# Minibinder variants against steroid delta-isomerase

The target was a bacterial steroid delta-isomerase.

Target sequence: MESSVMKKALQEYVDAFNQKDLERLISLFADDASVEDPVGKPLKKGRQEIEEFYRESMSGESKLELLAPPRGSFSNAASITFAVHTKMEGRSARIEVTDVMTFNNDGKISTMQAFWGPDDLRMV

Starting binder sequence: MAEEVKDFIIHLTKEGQVPGGKLESGSLIDTKKESYTNLEKFSARLLAWLVEALTEEEKEEIKSKL

Structure prediction before any mutation:
């Protein structure tokens, strides 16, 4: 898997999320992909569960702000680091997250793990 | 956990969103399915995870301010 191809897919993930283009975002995932967001919470398996997860998190109040350019690797894994801007019970919140994604041979996201913990969320 | 987040949990508990006695059980917000938008469901899940992650020291701090 070429490093530049993975970086472009991660940029497209951020763009699709921010444009609220659920269909475009889901098209980046393999049919049998998994999402662990955050790491330590139940895995979302397959397109139906992943679509439902993103439908909720991509609501009009949530936006992603890249904090660094996407990072590739010498293998099939890549990462992005961003702030999530959202609302929690009427208050603005900001969560700093690193996503690590693996890619299959078709260039689709096979696994996504989102790293953030309780100390990475701040009220704005 | 940041102080303002703990203060917000205190506020929600006083408003009946996170009953004080349920902080230890991880039972959080009364989420009536019919009344929640997708953002509200996401928000409730985030809050649930934050309450679940409270340390024993943080739980005692919150209880002392109720």
């Amino acid at each position: 898997m070429e490093s530049s191809v993975m970086k472009k897919a991660l940029q497209e993930y951020v763009d699709a999320f921010n444009q609220k283009d659920l269909e475009r975002l889901i098209s980046l995932f393999a049919d049998d992909a998994s999402v662990e967001d955050p790491v330590g919470k139940p895995l979302k398996k397959g397109r139906q569960e992943i679509e439902e997860f993103y439908r909720e998190s991509m609501s009009g109040e949530s936006k992603l702000e890249l904090l660094a350019p996407p990072r590739g690797s010498f293998s099939n894994a890549a990462s992005i680091t961003f702030a999530v801007h959202t609302k929690m019970e009427g208050r603005s919140a900001r969560i700093e997250v690193t996503d690590v994604m693996t890619f299959n041979n078709d260039g689709k996201i096979s696994t996504m793990q989102a790293f953030w913990g309780p100390d990475d969320l701040r009220m704005v | 956990m940041a102080e303002e987040v703990k203060d917000f949990i205190i506020h929600l508990t006083k408003e009946g969103q996170v009953p004080g006695g349920k902080l230890e059980s991880g039972s959080l917000i009364d989420t009536k399915k019919e009344s929640y938008t997708n953002l509200e469901k996401f928000s409730a899940r985030l809050l649930a995870w934050l309450v679940e992650a409270l340390t024993e020291e943080e739980k005692e701090e919150i209880k002392s301010k109720l």

All structures and binding effects described here were computed, not measured.

## 1. Asn38Asp

The Asn38Asp design underperformed the starting binder by a wide margin in silico. Asn38, in binder helix 3, had rested against target Arg55 and Glu56, whereas the variant could not be placed reliably. A new negative charge beside Glu56 may have been repelled.

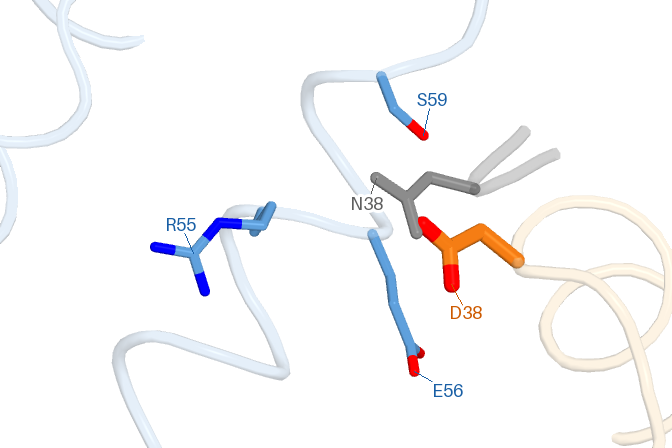
Asn38Asp, with the old side chain in gray, the new one in orange and target Arg55, Glu56 and Ser59 in blue. Only one of the repeated predictions is pictured each time, with dashes for its possible hydrogen bonds; the text counts only contacts that most of the models share.

## 2. Glu4Ile/Leu12Phe

Predicted binding was much weaker with Glu4Ile/Leu12Phe than with the starting design. In binder helix 1, Glu4 had formed a salt bridge with target Arg122 and touched Met123, while Leu12 lay against target Glu89. No dependable binding mode emerged. Either the lost charge or the bulkier ring could have been responsible.

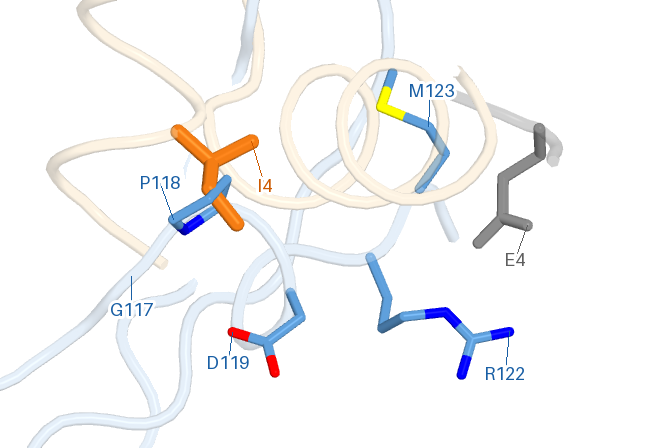
Glu4Ile laid onto the earlier design's pose, with target Gly117, Pro118, Asp119, Arg122 and Met123.

## 3. Gly16Leu

Gly16Leu far outperformed the starting design in silico and became the current lead. The glycine, in helix 1, had made no consistent target contact, but leucine reached target Glu89. Binder His11 also gained hydrogen bonds to target Arg91 and the Glu89 backbone, although some N-terminal contacts, including the Glu4 salt bridge, were lost. Leucine probably helped by adding contact surface and by favoring a helix more than glycine does.

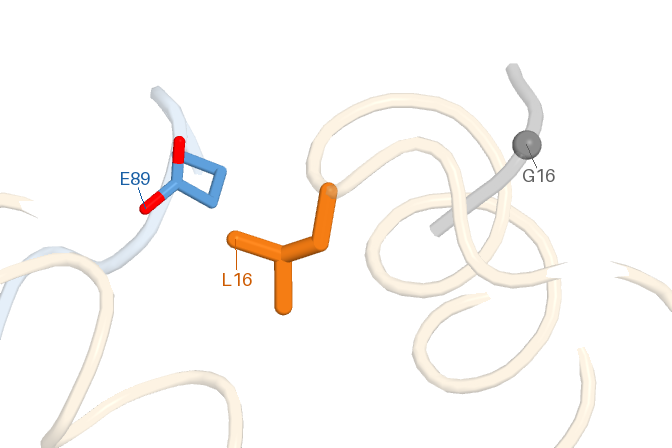
Gly16Leu beside target Glu89, with the old binder laid onto the new pose.

## 4. Leu46Ile

With Leu46Ile, predicted binding was stronger than for the current lead, and the substitution was kept. Both side chains contacted target Met88 and Trp116 from helix 3. Elsewhere, binder Leu12 gained contact with Met88, while contacts with target Leu121 and Ser59 were lost. Isoleucine may have fitted this hydrophobic patch better, though the contacts alone did not explain the gain.

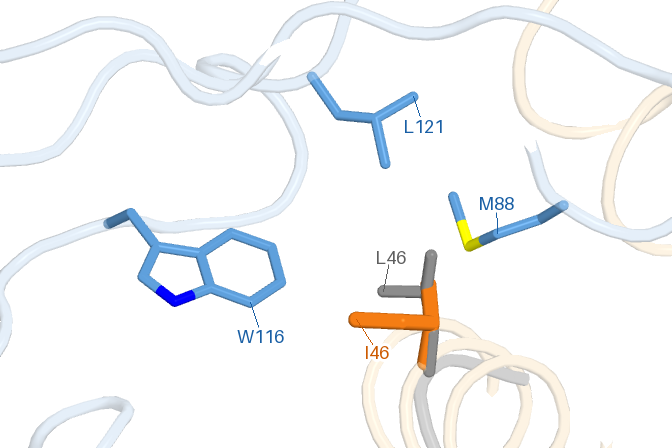
Leu46Ile with target Met88, Trp116 and Leu121.

## 5. Leu12Glu/Leu50Phe

The Leu12Glu/Leu50Phe design greatly underperformed the current lead in silico. Binder Leu12 had touched target Met88 and Glu89, and binder Leu50 had touched target Pro118. The variant's position on the target was uncertain. Repulsion from Glu89 and crowding at Pro118 were both plausible, but could not be separated.

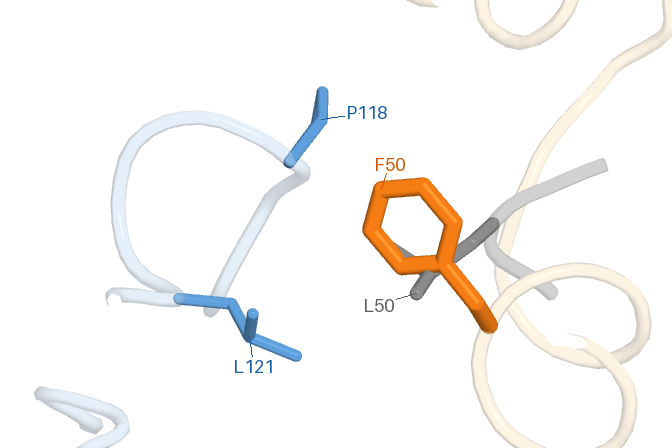
Leu50Phe with target Pro118 and Leu121.

## 6. Ser43Pro

Ser43Pro made predicted binding much weaker. The serine had sat against target Met88 and Glu89 and hydrogen-bonded to the latter, and the variant gave no reliable complex. Proline lacks both a hydroxyl and a backbone NH, so it probably removed that bond and distorted helix 3.

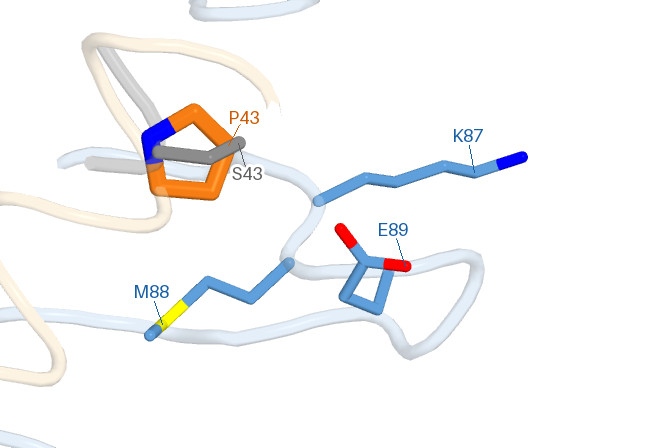
Ser43Pro with target Lys87, Met88 and Glu89.

## 7. Phe8Ile/Asn38Asp

Together, Phe8Ile/Asn38Asp heavily underperformed the current lead in silico. Binder Phe8 had covered target Met88, Arg91 and Met123, and binder Asn38 had met target Arg55. The variant could not be positioned with confidence. Asn38Asp had done similar damage alone in design 1, so this result said little about Phe8Ile.

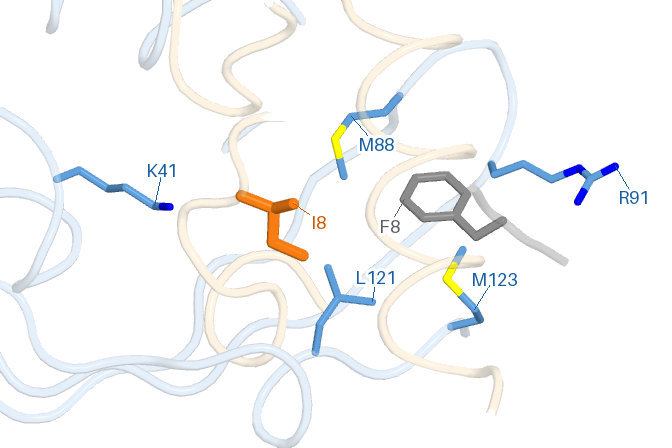
Phe8Ile laid onto the earlier design's pose, with target Lys41, Met88, Arg91, Leu121 and Met123.

## 8. Lys41Tyr

Predicted binding was far weaker after the binder substitution Lys41Tyr. The helix 3 lysine had leaned against target Glu56, while tyrosine found no lasting partner. Binder Lys32 lost its salt bridges to target Glu52 and Glu56, and binder Phe42 also lost Glu56. A new salt bridge from binder Glu52 to target Lys41 evidently did not compensate, suggesting that the target's acidic patch favored positive charge nearby.

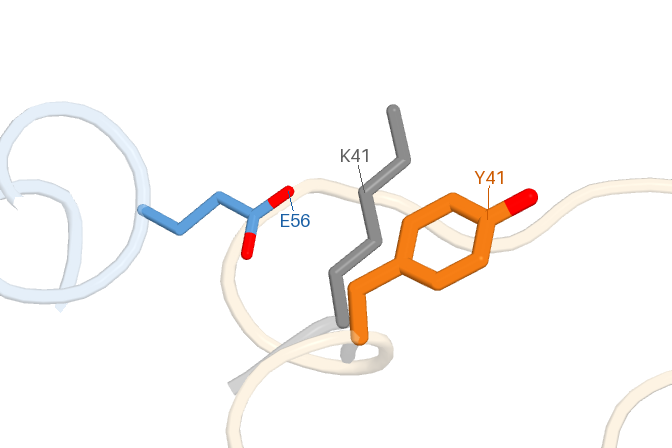
Binder Lys41Tyr with target Glu56.

## 9. Phe42Ile

Phe42Ile underperformed the current lead in silico. From helix 3, the phenylalanine had spanned target Glu56, Ser57 and Met88, but isoleucine kept only Glu56. Binder Leu12 also lost its contact with Met88. The shorter side chain apparently could not bridge the target's helix and strand as the ring had.

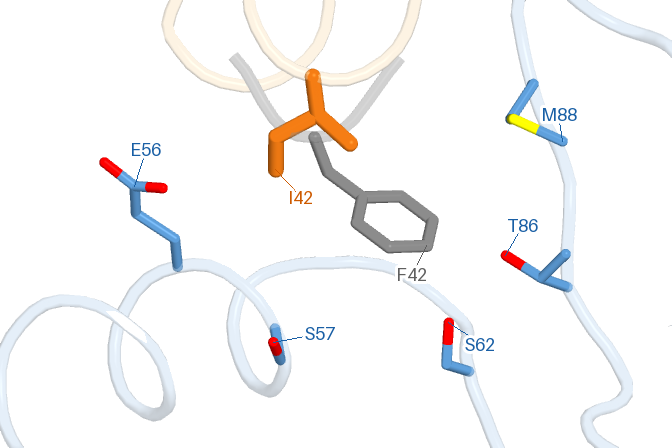
Phe42Ile with target Glu56, Ser57, Ser62, Thr86 and Met88.

## 10. Trp49Ile

Trp49Ile left predicted binding essentially unchanged and was not carried forward. Like tryptophan, isoleucine at this helix 3 position touched target Pro38, Lys41 and Trp116. Binder Glu52 gained a salt bridge to target Lys41, while binder Ala53 lost contact with target Pro118. The large indole ring appeared dispensable.

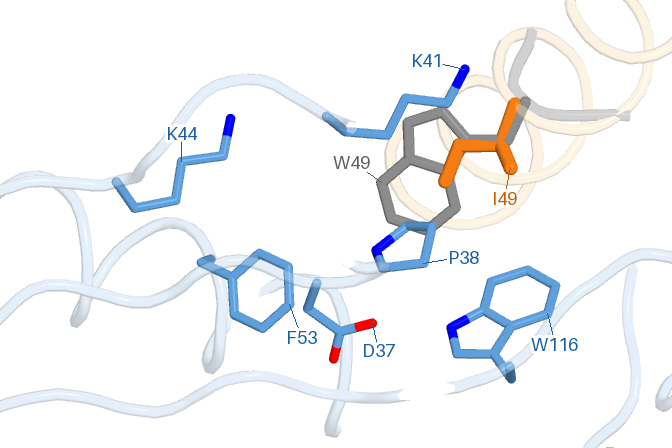
Trp49Ile with target Asp37, Pro38, Lys41, Lys44, Phe53 and Trp116.

## 11. Glu40Gln/Trp49Thr

The Glu40Gln/Trp49Thr design outperformed the current lead in silico and replaced it. In helix 3, Glu40 had held a negative charge near target Glu89, which the neutral glutamine only grazed. Thr49 retained the contacts with target Pro38, Lys41 and Trp116. Relief of charge repulsion was a plausible explanation, but neither substitution was tested alone.

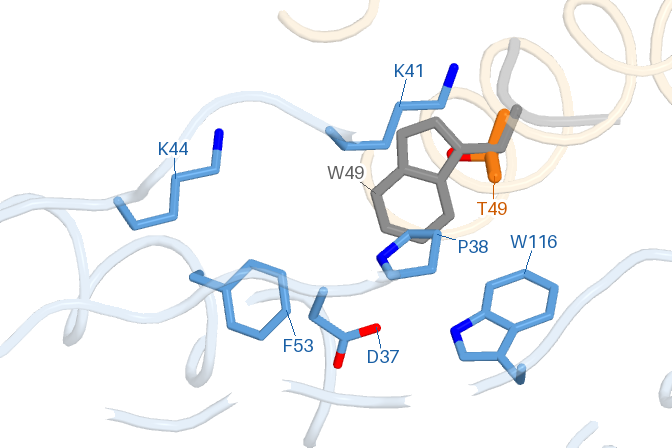
Trp49Thr with target Asp37, Pro38, Lys41, Lys44, Phe53 and Trp116.

## 12. Ile46Phe

With Ile46Phe, predicted binding was much weaker than for the current lead. Isoleucine had nestled against target Met88 and Trp116, and the variant yielded no trustworthy arrangement. Since leucine and isoleucine were both accommodated here, the aromatic ring was probably too bulky.

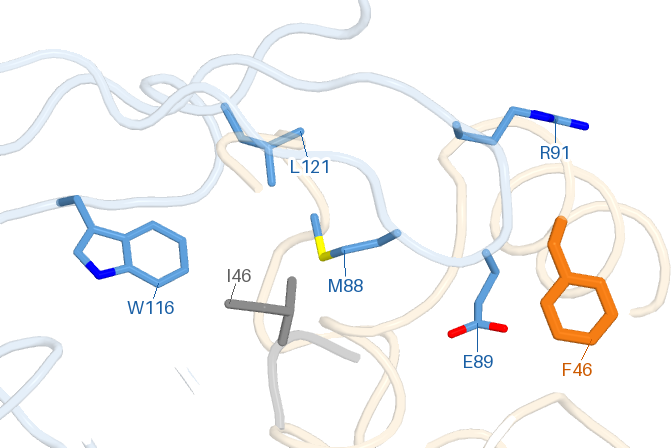
Ile46Phe laid onto the earlier design's pose, with target Met88, Glu89, Arg91, Trp116 and Leu121.

## 13. Met1Leu/Leu12Trp

In silico, Met1Leu/Leu12Trp underperformed by a large margin. Both positions kept their target partners: Pro118 for the N-terminal residue, and Met88 and Glu89 for residue 12. Binder Leu39 gained contact with Met88, but in helix 1, Phe8 lost target Arg91, His11 lost its hydrogen bond to the Glu89 backbone, and Glu15 no longer lay against Glu89. Tryptophan may have displaced its neighbors, although a contribution from Met1Leu could not be excluded.

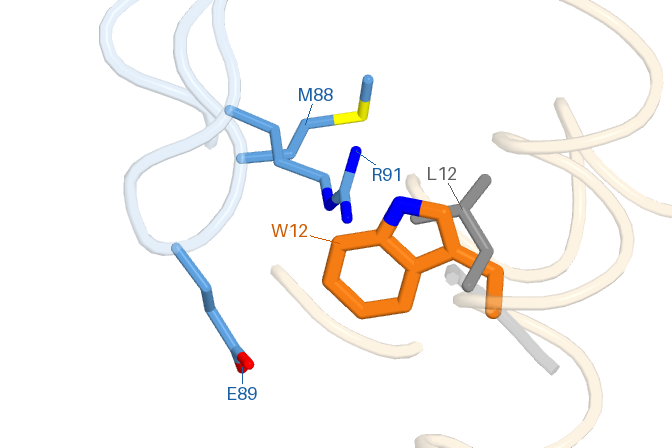
Leu12Trp with target Met88, Glu89 and Arg91.

## 14. Glu4Phe

Glu4Phe gave weaker predicted binding. In the current lead, Glu4 formed a salt bridge with target Arg122 and a hydrogen bond to the Met123 backbone. Phenylalanine lay along target Leu121, Arg122 and Met123 but could make neither polar interaction. The broader packing seemed a poor exchange for them.

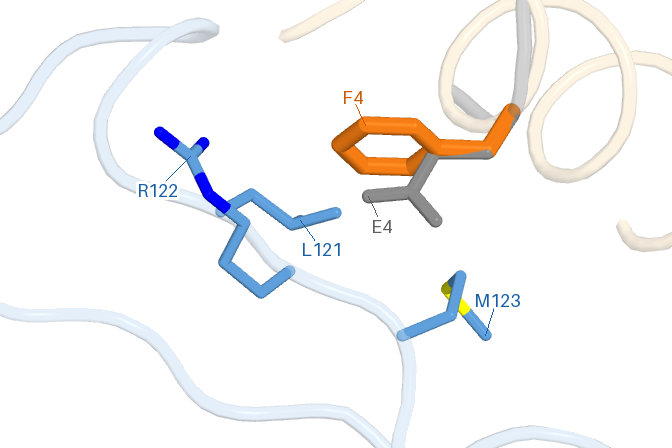
Glu4Phe with target Leu121, Arg122 and Met123.

## 15. Lys32Leu

The Lys32Leu design sharply underperformed the current lead in silico. From a binder loop, Lys32 had formed salt bridges with target Glu52 and Glu56, whereas leucine made no persistent contact. Binder His11 also lost its hydrogen bond to target Arg91, and binder Leu16 lost target Glu89. As in design 8, removing positive charge from this acidic patch was the likely cause.

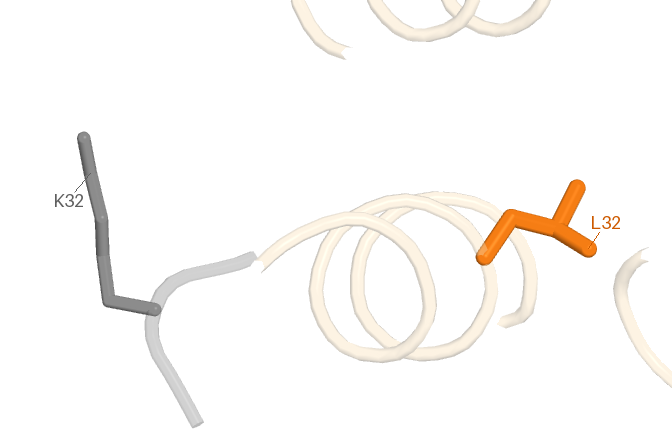
Lys32Leu, with the old binder laid onto the new pose and no target residue near enough to be drawn.

## 16. Phe8Ile

On its own, Phe8Ile weakened predicted binding relative to the current lead. The ring had reached target Met88, Arg91, Leu121 and Met123 from helix 1, but isoleucine retained only Arg91 and Met123. The lost hydrophobic coverage presumably outweighed new backbone hydrogen bonds from binder Asn38 and Leu39 to target Ser59.

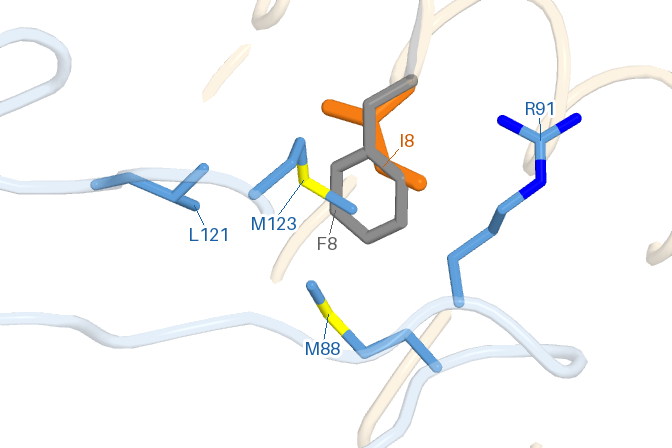
Phe8Ile with target Met88, Arg91, Leu121 and Met123.

## Final design and target preferences

Design 11 was the best overall. It carried Gly16Leu/Glu40Gln/Leu46Ile/Trp49Thr and far outperformed the starting binder in silico, with a confidently predicted interface.

Final binder sequence: MAEEVKDFIIHLTKELQVPGGKLESGSLIDTKKESYTNLQKFSARILATLVEALTEEEKEEIKSKL

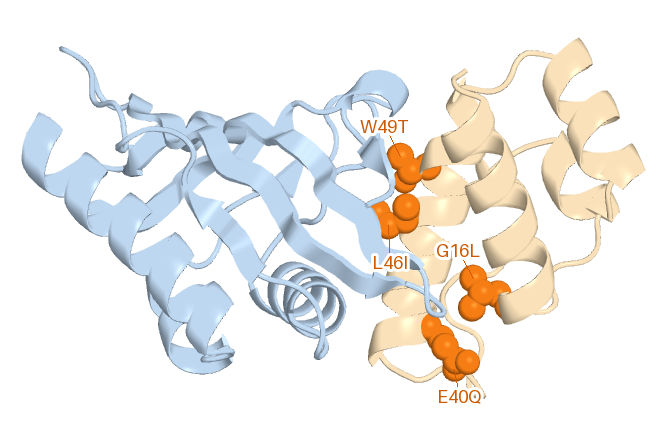
The final complex, with the target in pale blue, the binder in pale orange and the side chains that differ from the start as orange spheres.

The predictions favored a closely fitted hydrophobic cluster around target Met88: phenylalanine at binder positions 8 and 42, leucine at 12 and isoleucine at 46. Around target Glu89, they favored binder Leu16 and Ser43, with His11 supplying hydrogen bonds. Position 49 tolerated smaller side chains, and threonine there was favored in combination with neutral Gln40.

They also favored complementary charges. Binder Lys32 and Lys41 faced the acidic patch of target Glu52 and Glu56, joined at Glu56 by the untested binder Arg45, while binder Glu4 paired with target Arg122.

The changes to avoid, by these predictions, were removing the charge at binder position 4, 32 or 41, placing aspartate at 38 or proline at 43, shrinking the rings at 8 or 42, and adding a ring at 46. Aromatic or acidic residues at 12 were also suspect, although they were only tested alongside other substitutions.